Mutating an antibody Fv against the regulatory protein ArsR

The surface this Fv covered on ArsR, a regulatory protein from Caldicellulosiruptor, ran from a partly hydrophobic patch among the helices, across a loop and strands bearing charged side chains, to the C-terminal helix and tail.

The target sequence: MTRLNEILYALSDTTRLRILNILAHREQNVSSLVHLIQESQPKVSRHLAYLKNVGLIEARNHAQKRIYSIKEDVFEKYPFLKALIQDLAKVDIFANDLRLLSSLS

The starting Fv: VH: QVQLVQSGAEVKKPGSSVKVSCKASGYSSRGTYVSWVRQAPGQGLEYLGIINAWIGSTNYNEKFKGRVTITADKSTSTAYMELSSLRSEDTAVYYCARLNMSIDEPNYNQDVWGQGTMVTVSS VL: DVVMTQSPLSLPVTLGQPASISCRSSQSLLQSNGKTNVYWFQQRPGQSPRRLIYEVSKRDSGVPDRFSGSGSGTDFTLKISRVEAEDVGVYYCMQFDPLSSTFGQGTKLEIK

Predicted complex (target, then binder):
């Protein structure tokens, strides 16, 4: 399986698309993603592991929490991902995620 | 302390374009949105649009869609707003601002505004 | 697009007296998480705007406690418990939406 095929398969799941879109706009810890996505923490954690293993996201530790973000070079390596993220804002489920993200406390 | 520093005043002819810069200093730009707002003389605040400076994702006020373009250069921590097909009604002070929270900022709930850029459109 | 309508547009107030500014949205701003992104800004003469209130009722750092925000759904209010000379300026409500943010028209507060 080519690297591109692995990325496209990772994007074929709605929950992973929601996670990726959210992380493209702001980094998050697992509990924040669970609240935004409204899925179980084990399911969210499995999707995060998947996205990390295919090289789309990265994790770092900050103030005793694990923070996930889009990997720094991913938009340079795969410019189509930037266009995809911009187009997701036109689709209701992803647009609503961005609105909820703007009101985090 | 976080600051947004804008480019200087401009005088433009009708039908031309203007590009205003907004340079951020004193913080990381990861996860930061930059909003653009204008104010015509004696008038209220009018929202133009927003950019996620990290990925370049933009959204515009429908009134200006097609005439306004917002971009960012994360290597220089600078956002840009370009308004084309200028009219006399576009004479205003143009502000950049950070209005929403960022997890990477020490005072992530504080708004930050640029000093404003006067754009005068006259023949 | 959401329309934010302020009233009054002009507000002369006697020093030391309370002031109240209303802002109404054209549609509910309540999000599914129970939160609402309504901001209040102050613009003193000749200055850039400054946010006073975020998320309807939360004061930004350094904002005096005589400023308070309240409201829900479509109706929002900024109150100043005792107006001081330094409060002169124009006040704006704003709904923040990363897809389509809008300001109210502004309310000019003056000392009479």
């Amino acid at each position: 399986m080519t690297r591109l095929n692995e990325i496209l398969y990772a994007l074929s799941d709605t929950t992973r698309l929601r996670i990726l879109n959210i992380l493209a706009h702001r980094e998050q810890n697992v509990s924040s993603l669970v609240h935004l996505i409204q899925e179980s923490q084990p399911k969210v954690s499995r999707h995060l592991a998947y996205l990390k293993n295919v090289g789309l996201i990265e994790a770092r530790n900050h103030a005793q929490k694990r923070i996930y973000s889009i990997k720094e070079d991913v938009f340079e390596k795969y410019p189509f991902l930037k266009a995809l993220i911009q187009d997701l804002a036109k689709v209701d489920i992803f647009a609503n995620d961005l609105r909820l993200l703007s009101s985090l406390s | 302390q976080v600051q947004l520093v804008q480019s200087g005043a401009e005088v433009k002819k009708p039908g031309s374009s203007v590009k205003v810069s907004c340079k951020a200093s004193g913080y990381s730009s990861r996860g930061t949105y930059v909003s653009w707002v204008r104010q015509a003389p004696g008038q209220g605040l009018e929202y133009l649009g927003i950019i996620n400076a990290w990925i370049g994702s933009t959204n515009y006020n429908e009134k200006f869609k097609g005439r306004v373009t917002i971009t960012a250069d994360k290597s220089t921590s600078t956002a840009y707003m370009e308004l084309s097909s200028l009219r006399s009604e576009d004479t205003a002070v143009y502000y950049c601002a950070r209005l929403n929270m960022s997890i990477d900022e020490p005072n992530y709930n504080q708004d930050v505004w640029g000093q404003g850029t006067m754009v005068t459109v006259s023949s | 697009d959401v329309v934010m309508t302020q009233s009054p547009l002009s507000l002369p107030v006697t020093l030391g007296q309370p002031a109240s500014i209303s802002c109404r949205s054209s549609q509910s701003l309540l999000q599914s998480n129970g939160k609402t992104n309504v901001y209040w800004f102050q613009q003193r003469p000749g200055q850039s705007p400054r946010r006073l209130i975020y998320e309807v009722s939360k004061r930004d750092s350094g904002v005096p406690d005589r400023f308070s925000g309240s409201g829900s759904g479509t109706d929002f209010t900024l109150k100043i418990s005792r107006v001081e000379a330094e409060d002169v300026g124009v006040y704006y409500c704003m709904q923040f939406d990363p897809l389509s943010s809008t300001f109210g028209q502004g309310t000019k507060l003056e000392i009479k």

Every structure and outcome here came from computation, and none was checked at the bench. Numbering is sequential along each chain and follows no antibody scheme. Binder residues are marked heavy or light, and all others belong to the target.

The first candidate, light P98→L, increased the predicted affinity for the target. In CDR-L3, the proline had rested against target L98 and S102. The leucine packed against L101 and S102, and its backbone formed a hydrogen bond to S102. Leucine offers a longer hydrophobic side chain and the backbone NH that proline lacks, and either may have helped. This became the best design so far.

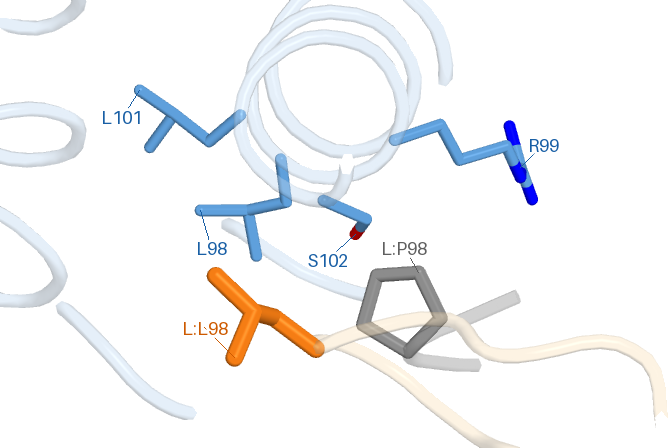
Light P98→L, with the old side chain in gray, the new one in orange, and target L98, R99, L101 and S102 in blue. Dashes in these pictures mark polar contacts in a single prediction; the discussion ignores those that don't recur across predictions.

Adding heavy N109→H to that design would probably have left binding untouched. Asparagine and histidine both leaned on target L104 from CDR-H3. Heavy I103 gained packing elsewhere and heavy Y108 lost a hydrogen bond, and the mutation was not kept.

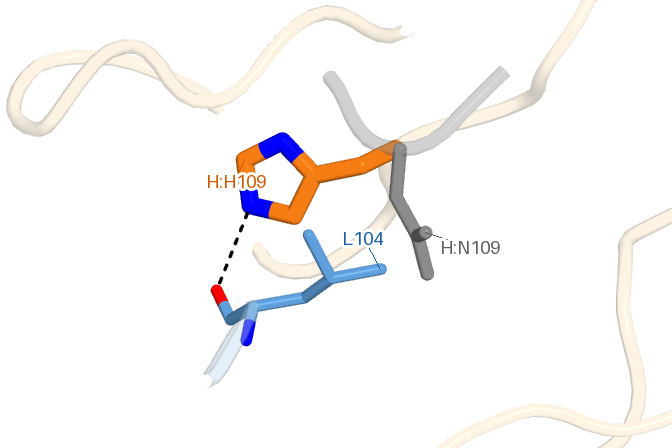
Heavy N109→H beside target L104.

With heavy N59→V, the modelled interaction kept the strength of the best design so far. This CDR-H2 asparagine had hydrogen-bonded to target H25, which the valine only grazed. That bond apparently counted for little, but with nothing gained the asparagine stayed.

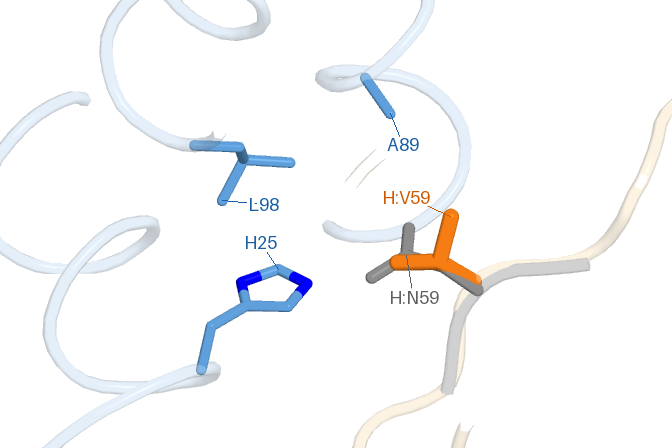
Heavy N59→V with target H25, A89 and L98.

The predicted affinity of the heavy S57→R candidate was maintained. The serine, also in CDR-H2, had bonded to the backbone of target A24. Arginine instead hydrogen-bonded to H25 and lay against H25 and Q86, a seemingly even trade that was not carried forward.

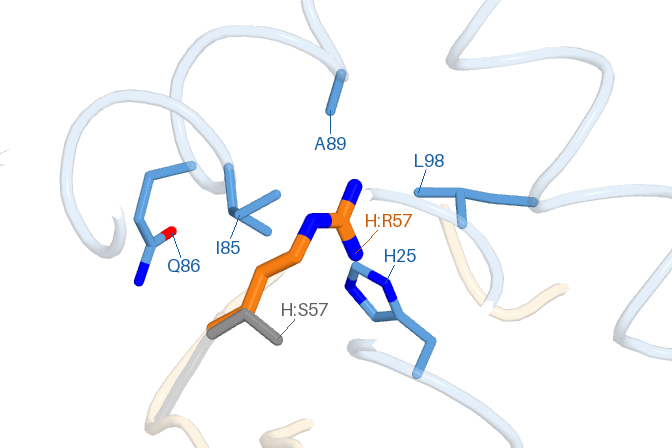
Heavy S57→R near target H25, I85 and Q86, with the old binder laid onto the new pose.

Had heavy S57→D been made instead, binding would probably have been unaffected. Aspartate likewise exchanged the A24 bond for one to H25 and touched Q86. Since opposite charges fared alike, charge seemed to matter little here, and the serine remained.

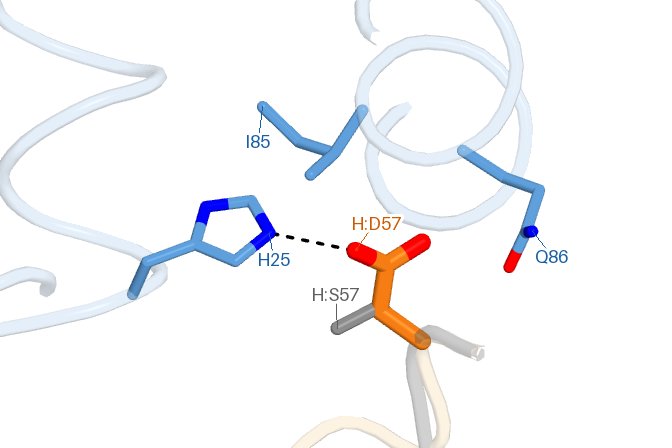
Heavy S57→D near target H25, I85 and Q86, with the old binder superimposed on the new pose.

Light L98→F matched the best design so far in computed strength. Phenylalanine reproduced the leucine's packing against target L101 and S102, along with the backbone hydrogen bond to S102. The site evidently had room for an aromatic ring but no preference for it, so leucine was retained.

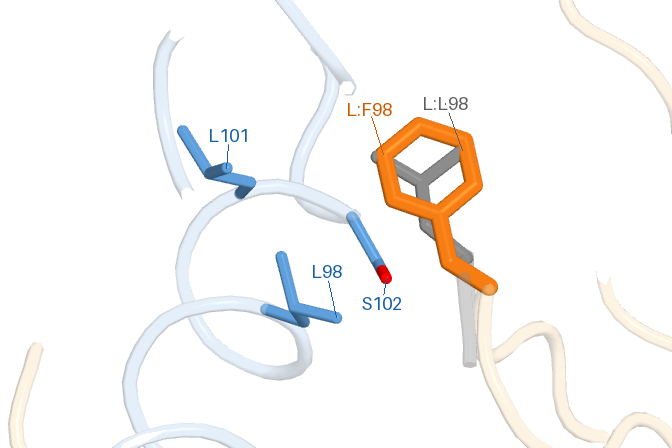
Light L98→F with target L98, L101 and S102.

For light K58→S, predicted affinity held steady. The CDR-L2 lysine had only brushed target S105, and the serine made no lasting contact with the target. There was probably little to lose at this edge of the interface, and the mutation was set aside.

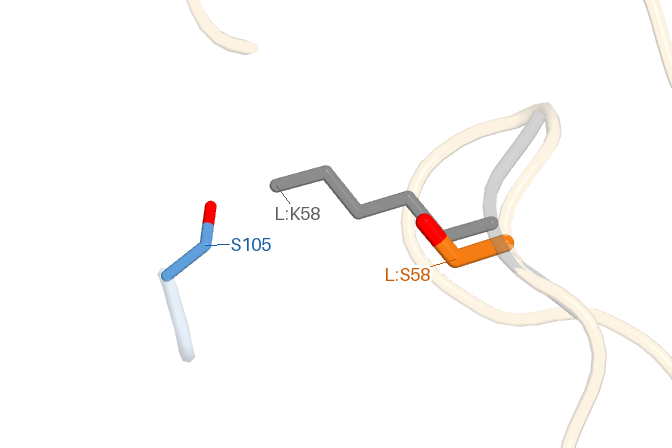
Light K58→S and target S105.

Heavy Y108→T would probably have made no difference to binding. The CDR-H3 tyrosine had packed against target L104 and bonded to its backbone, whereas threonine had no stable contact. Light E55 also lost its bonds to the backbone of the tail. The contacts did not explain why these losses were tolerated, and the tyrosine stayed.

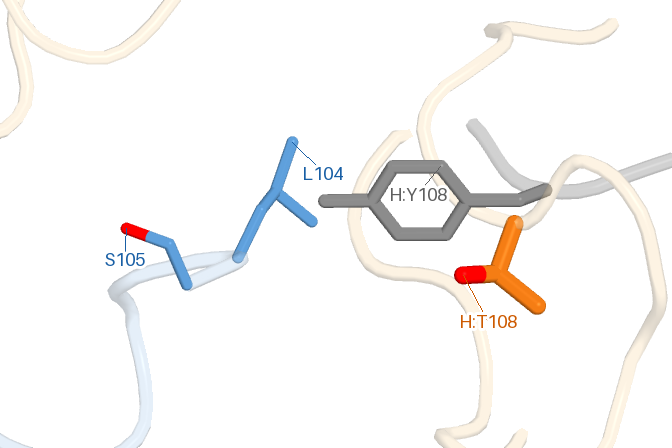
Heavy Y108→T with target L104 and S105.

With light L98→N, the modelled interaction lost a great deal of strength against the best design so far. Asparagine still touched target S102 and found a hydrogen bond to the backbone of target L98, but it gave up the L101 packing and the backbone bond to S102. Several heavy-chain contacts shifted too. Asparagine has a backbone NH just as leucine and phenylalanine do, so their advantage probably depended on a large hydrophobic side chain reaching L101. Leucine was kept.

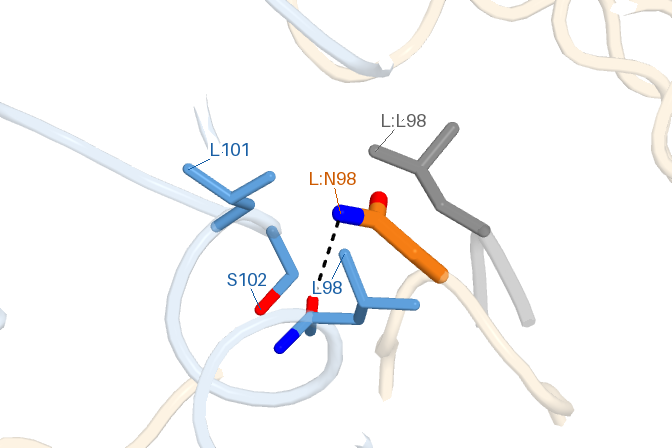
Light L98→N with target L98, L101 and S102.

The light S32→M candidate's expected affinity was unchanged. Serine and methionine alike only skimmed target L100 from CDR-L1, so the extra hydrophobic length apparently found nothing to bury itself against. It was not adopted.

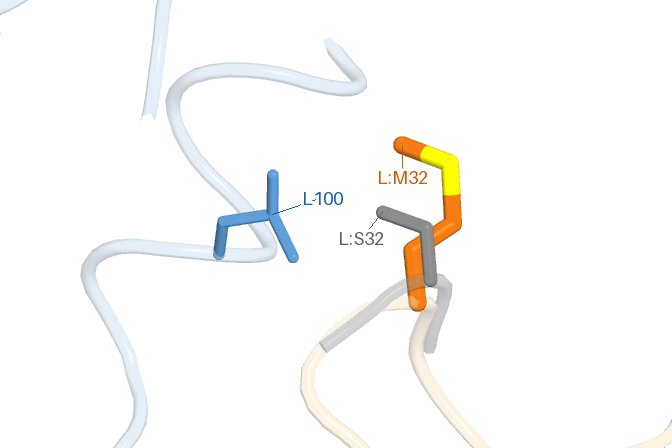
Light S32→M beside target L100.

Making light L99→M would probably have left binding as it was. Both side chains packed from CDR-L3 against target A89, A95 and L98, as suits hydrophobic residues of similar size. The leucine remained.

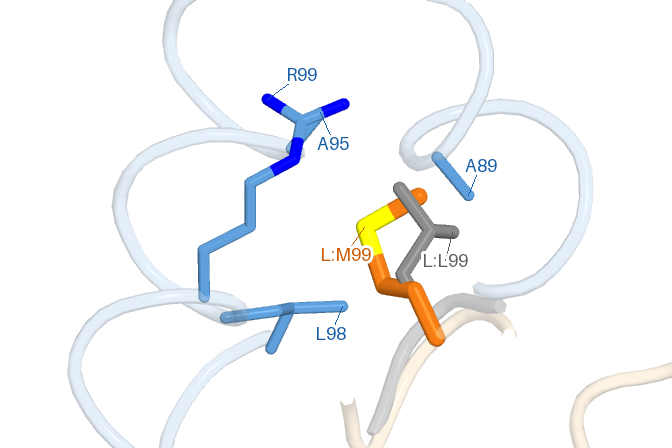
Light L99→M with target A89, A95, L98 and R99.

With heavy I55→L, the modelled interaction gained strength over the best design so far. The CDR-H2 isoleucine had sat against target A24, I70 and F75. Leucine kept A24 and F75, traded I70 for H25, and made a backbone hydrogen bond to Q86. Meanwhile heavy R30 bonded to the backbone of I70 and was no longer close to the like-charged target R60. Moving the side-chain branch away from the backbone may have let the loop settle better. This mutation was carried forward alongside light P98→L.

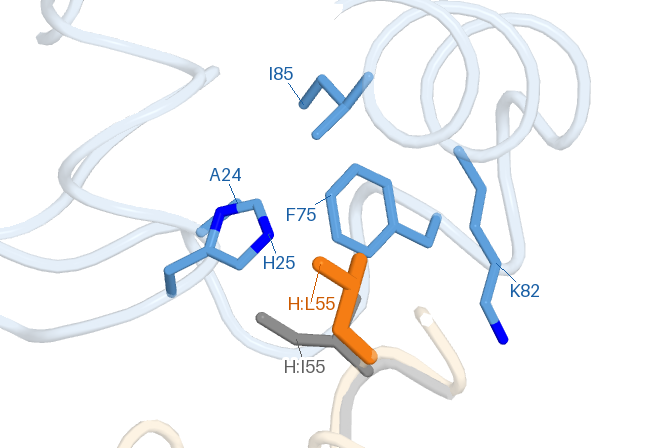
Heavy I55→L among target A24, H25, F75, K82 and I85, with the old binder laid onto the new pose.

On that background, heavy S102→N maintained the predicted affinity. Either residue at this CDR-H3 position made only glancing contact with target E27, and the serine was left in place.

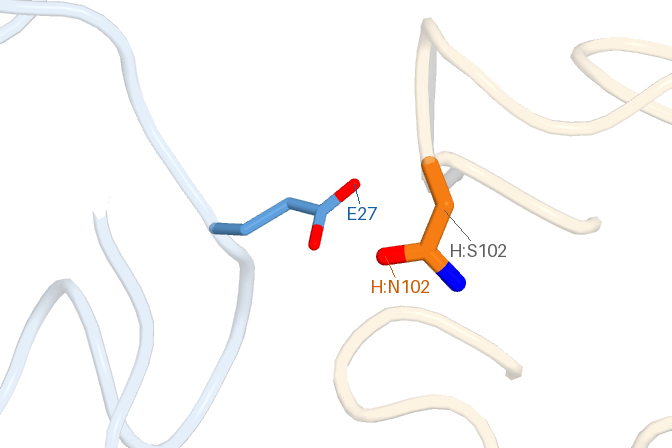
Heavy S102→N beside target E27.

Heavy W54→D would probably have compromised binding severely. The CDR-H2 tryptophan had lain against target I70 and F75, while aspartate left both and scarcely reached K82. Heavy M101 also lost packing against R26 and S102. A small, charged side chain is a poor cover for a hydrophobic patch, which likely accounted for much of the drop. The tryptophan was kept.

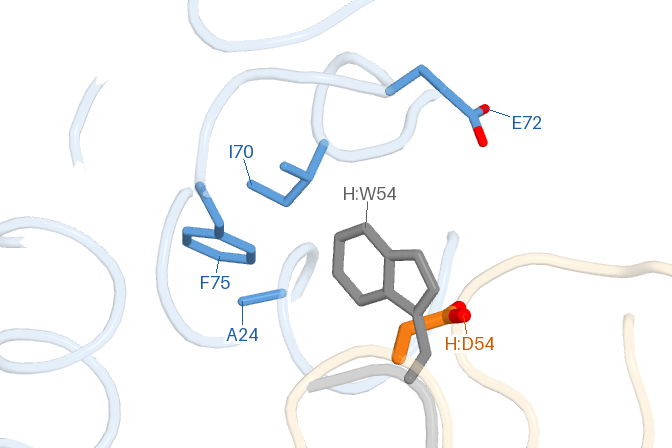
Heavy W54→D with target A24, I70, E72 and F75.

The heavy D104→S candidate made a stronger predicted interaction than the best design so far. The CDR-H3 aspartate had formed a salt bridge with target R60, but it also sat near the negatively charged E27. Serine hydrogen-bonded to both, added a backbone bond to E27 and kept the packing against H62. Neighboring heavy I103 now engaged E27 as well. Relief from repulsion, together with the new bonds, plausibly outweighed the lost salt bridge, and the mutation was carried forward.

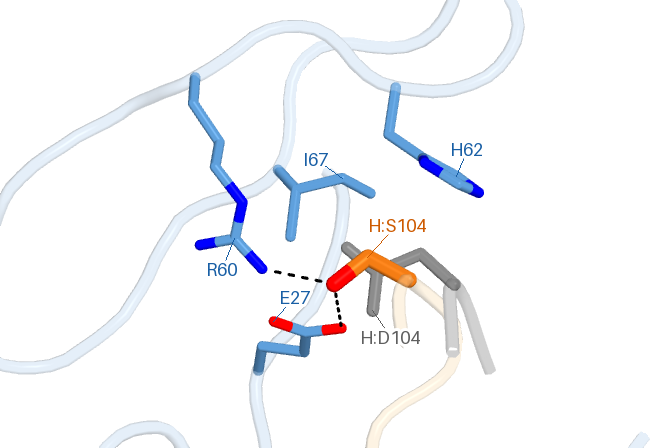
Heavy D104→S with target E27, R60, H62 and I67.

With heavy R30→L, predicted affinity decreased. From CDR-H1, the arginine had formed salt bridges with target E58 and E72, packed against S69 and E72, and bonded to the backbone of I70. Leucine held no steady contact, presumably because it had neither the reach nor the charge for this acidic patch. The arginine stayed.

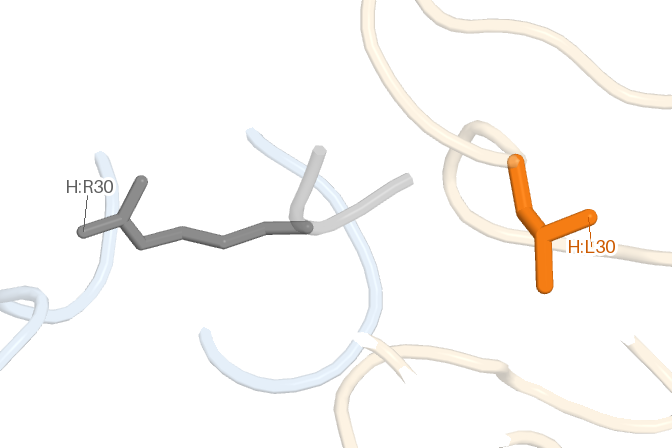
Heavy R30→L, with the old binder superimposed on the new pose.

The best design overall combined light P98→L, heavy I55→L and heavy D104→S, and it was predicted to bind far better than the starting Fv, with a confidently modelled interface.

Its sequence: VH: QVQLVQSGAEVKKPGSSVKVSCKASGYSSRGTYVSWVRQAPGQGLEYLGIINAWLGSTNYNEKFKGRVTITADKSTSTAYMELSSLRSEDTAVYYCARLNMSISEPNYNQDVWGQGTMVTVSS VL: DVVMTQSPLSLPVTLGQPASISCRSSQSLLQSNGKTNVYWFQQRPGQSPRRLIYEVSKRDSGVPDRFSGSGSGTDFTLKISRVEAEDVGVYYCMQFDLLSSTFGQGTKLEIK

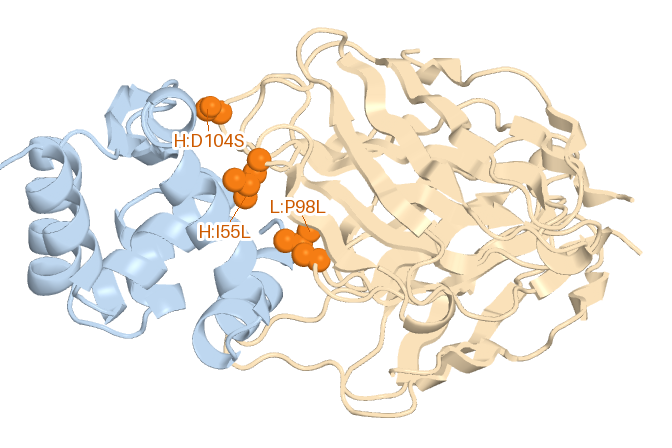
The whole final complex, with the target in pale blue, the binder in pale orange, and side chains that differ from the start as orange spheres.

Taken together, the predictions favored hydrophobic anchors in both chains. Light 98 needed a large nonpolar side chain, leucine or phenylalanine, against target L101 and S102. In CDR-H2, the preference was for tryptophan at heavy 54 over I70 and F75, and for leucine rather than isoleucine at heavy 55 against A24, H25 and F75. On the charged surface, the predictions favored arginine at heavy 30 facing E58 and E72, and a small, neutral hydrogen-bonding residue at heavy 104, where E27 and R60 present opposite charges.

Heavy 57, 59, 102, 108 and 109 and light 32, 58 and 99 tolerated the substitutions tried, without benefit. What the predictions argued against was proline or asparagine at light 98, a small charged residue at heavy 54, leucine in place of the arginine at heavy 30, and an acidic side chain next to target E27, even one that made a salt bridge to R60.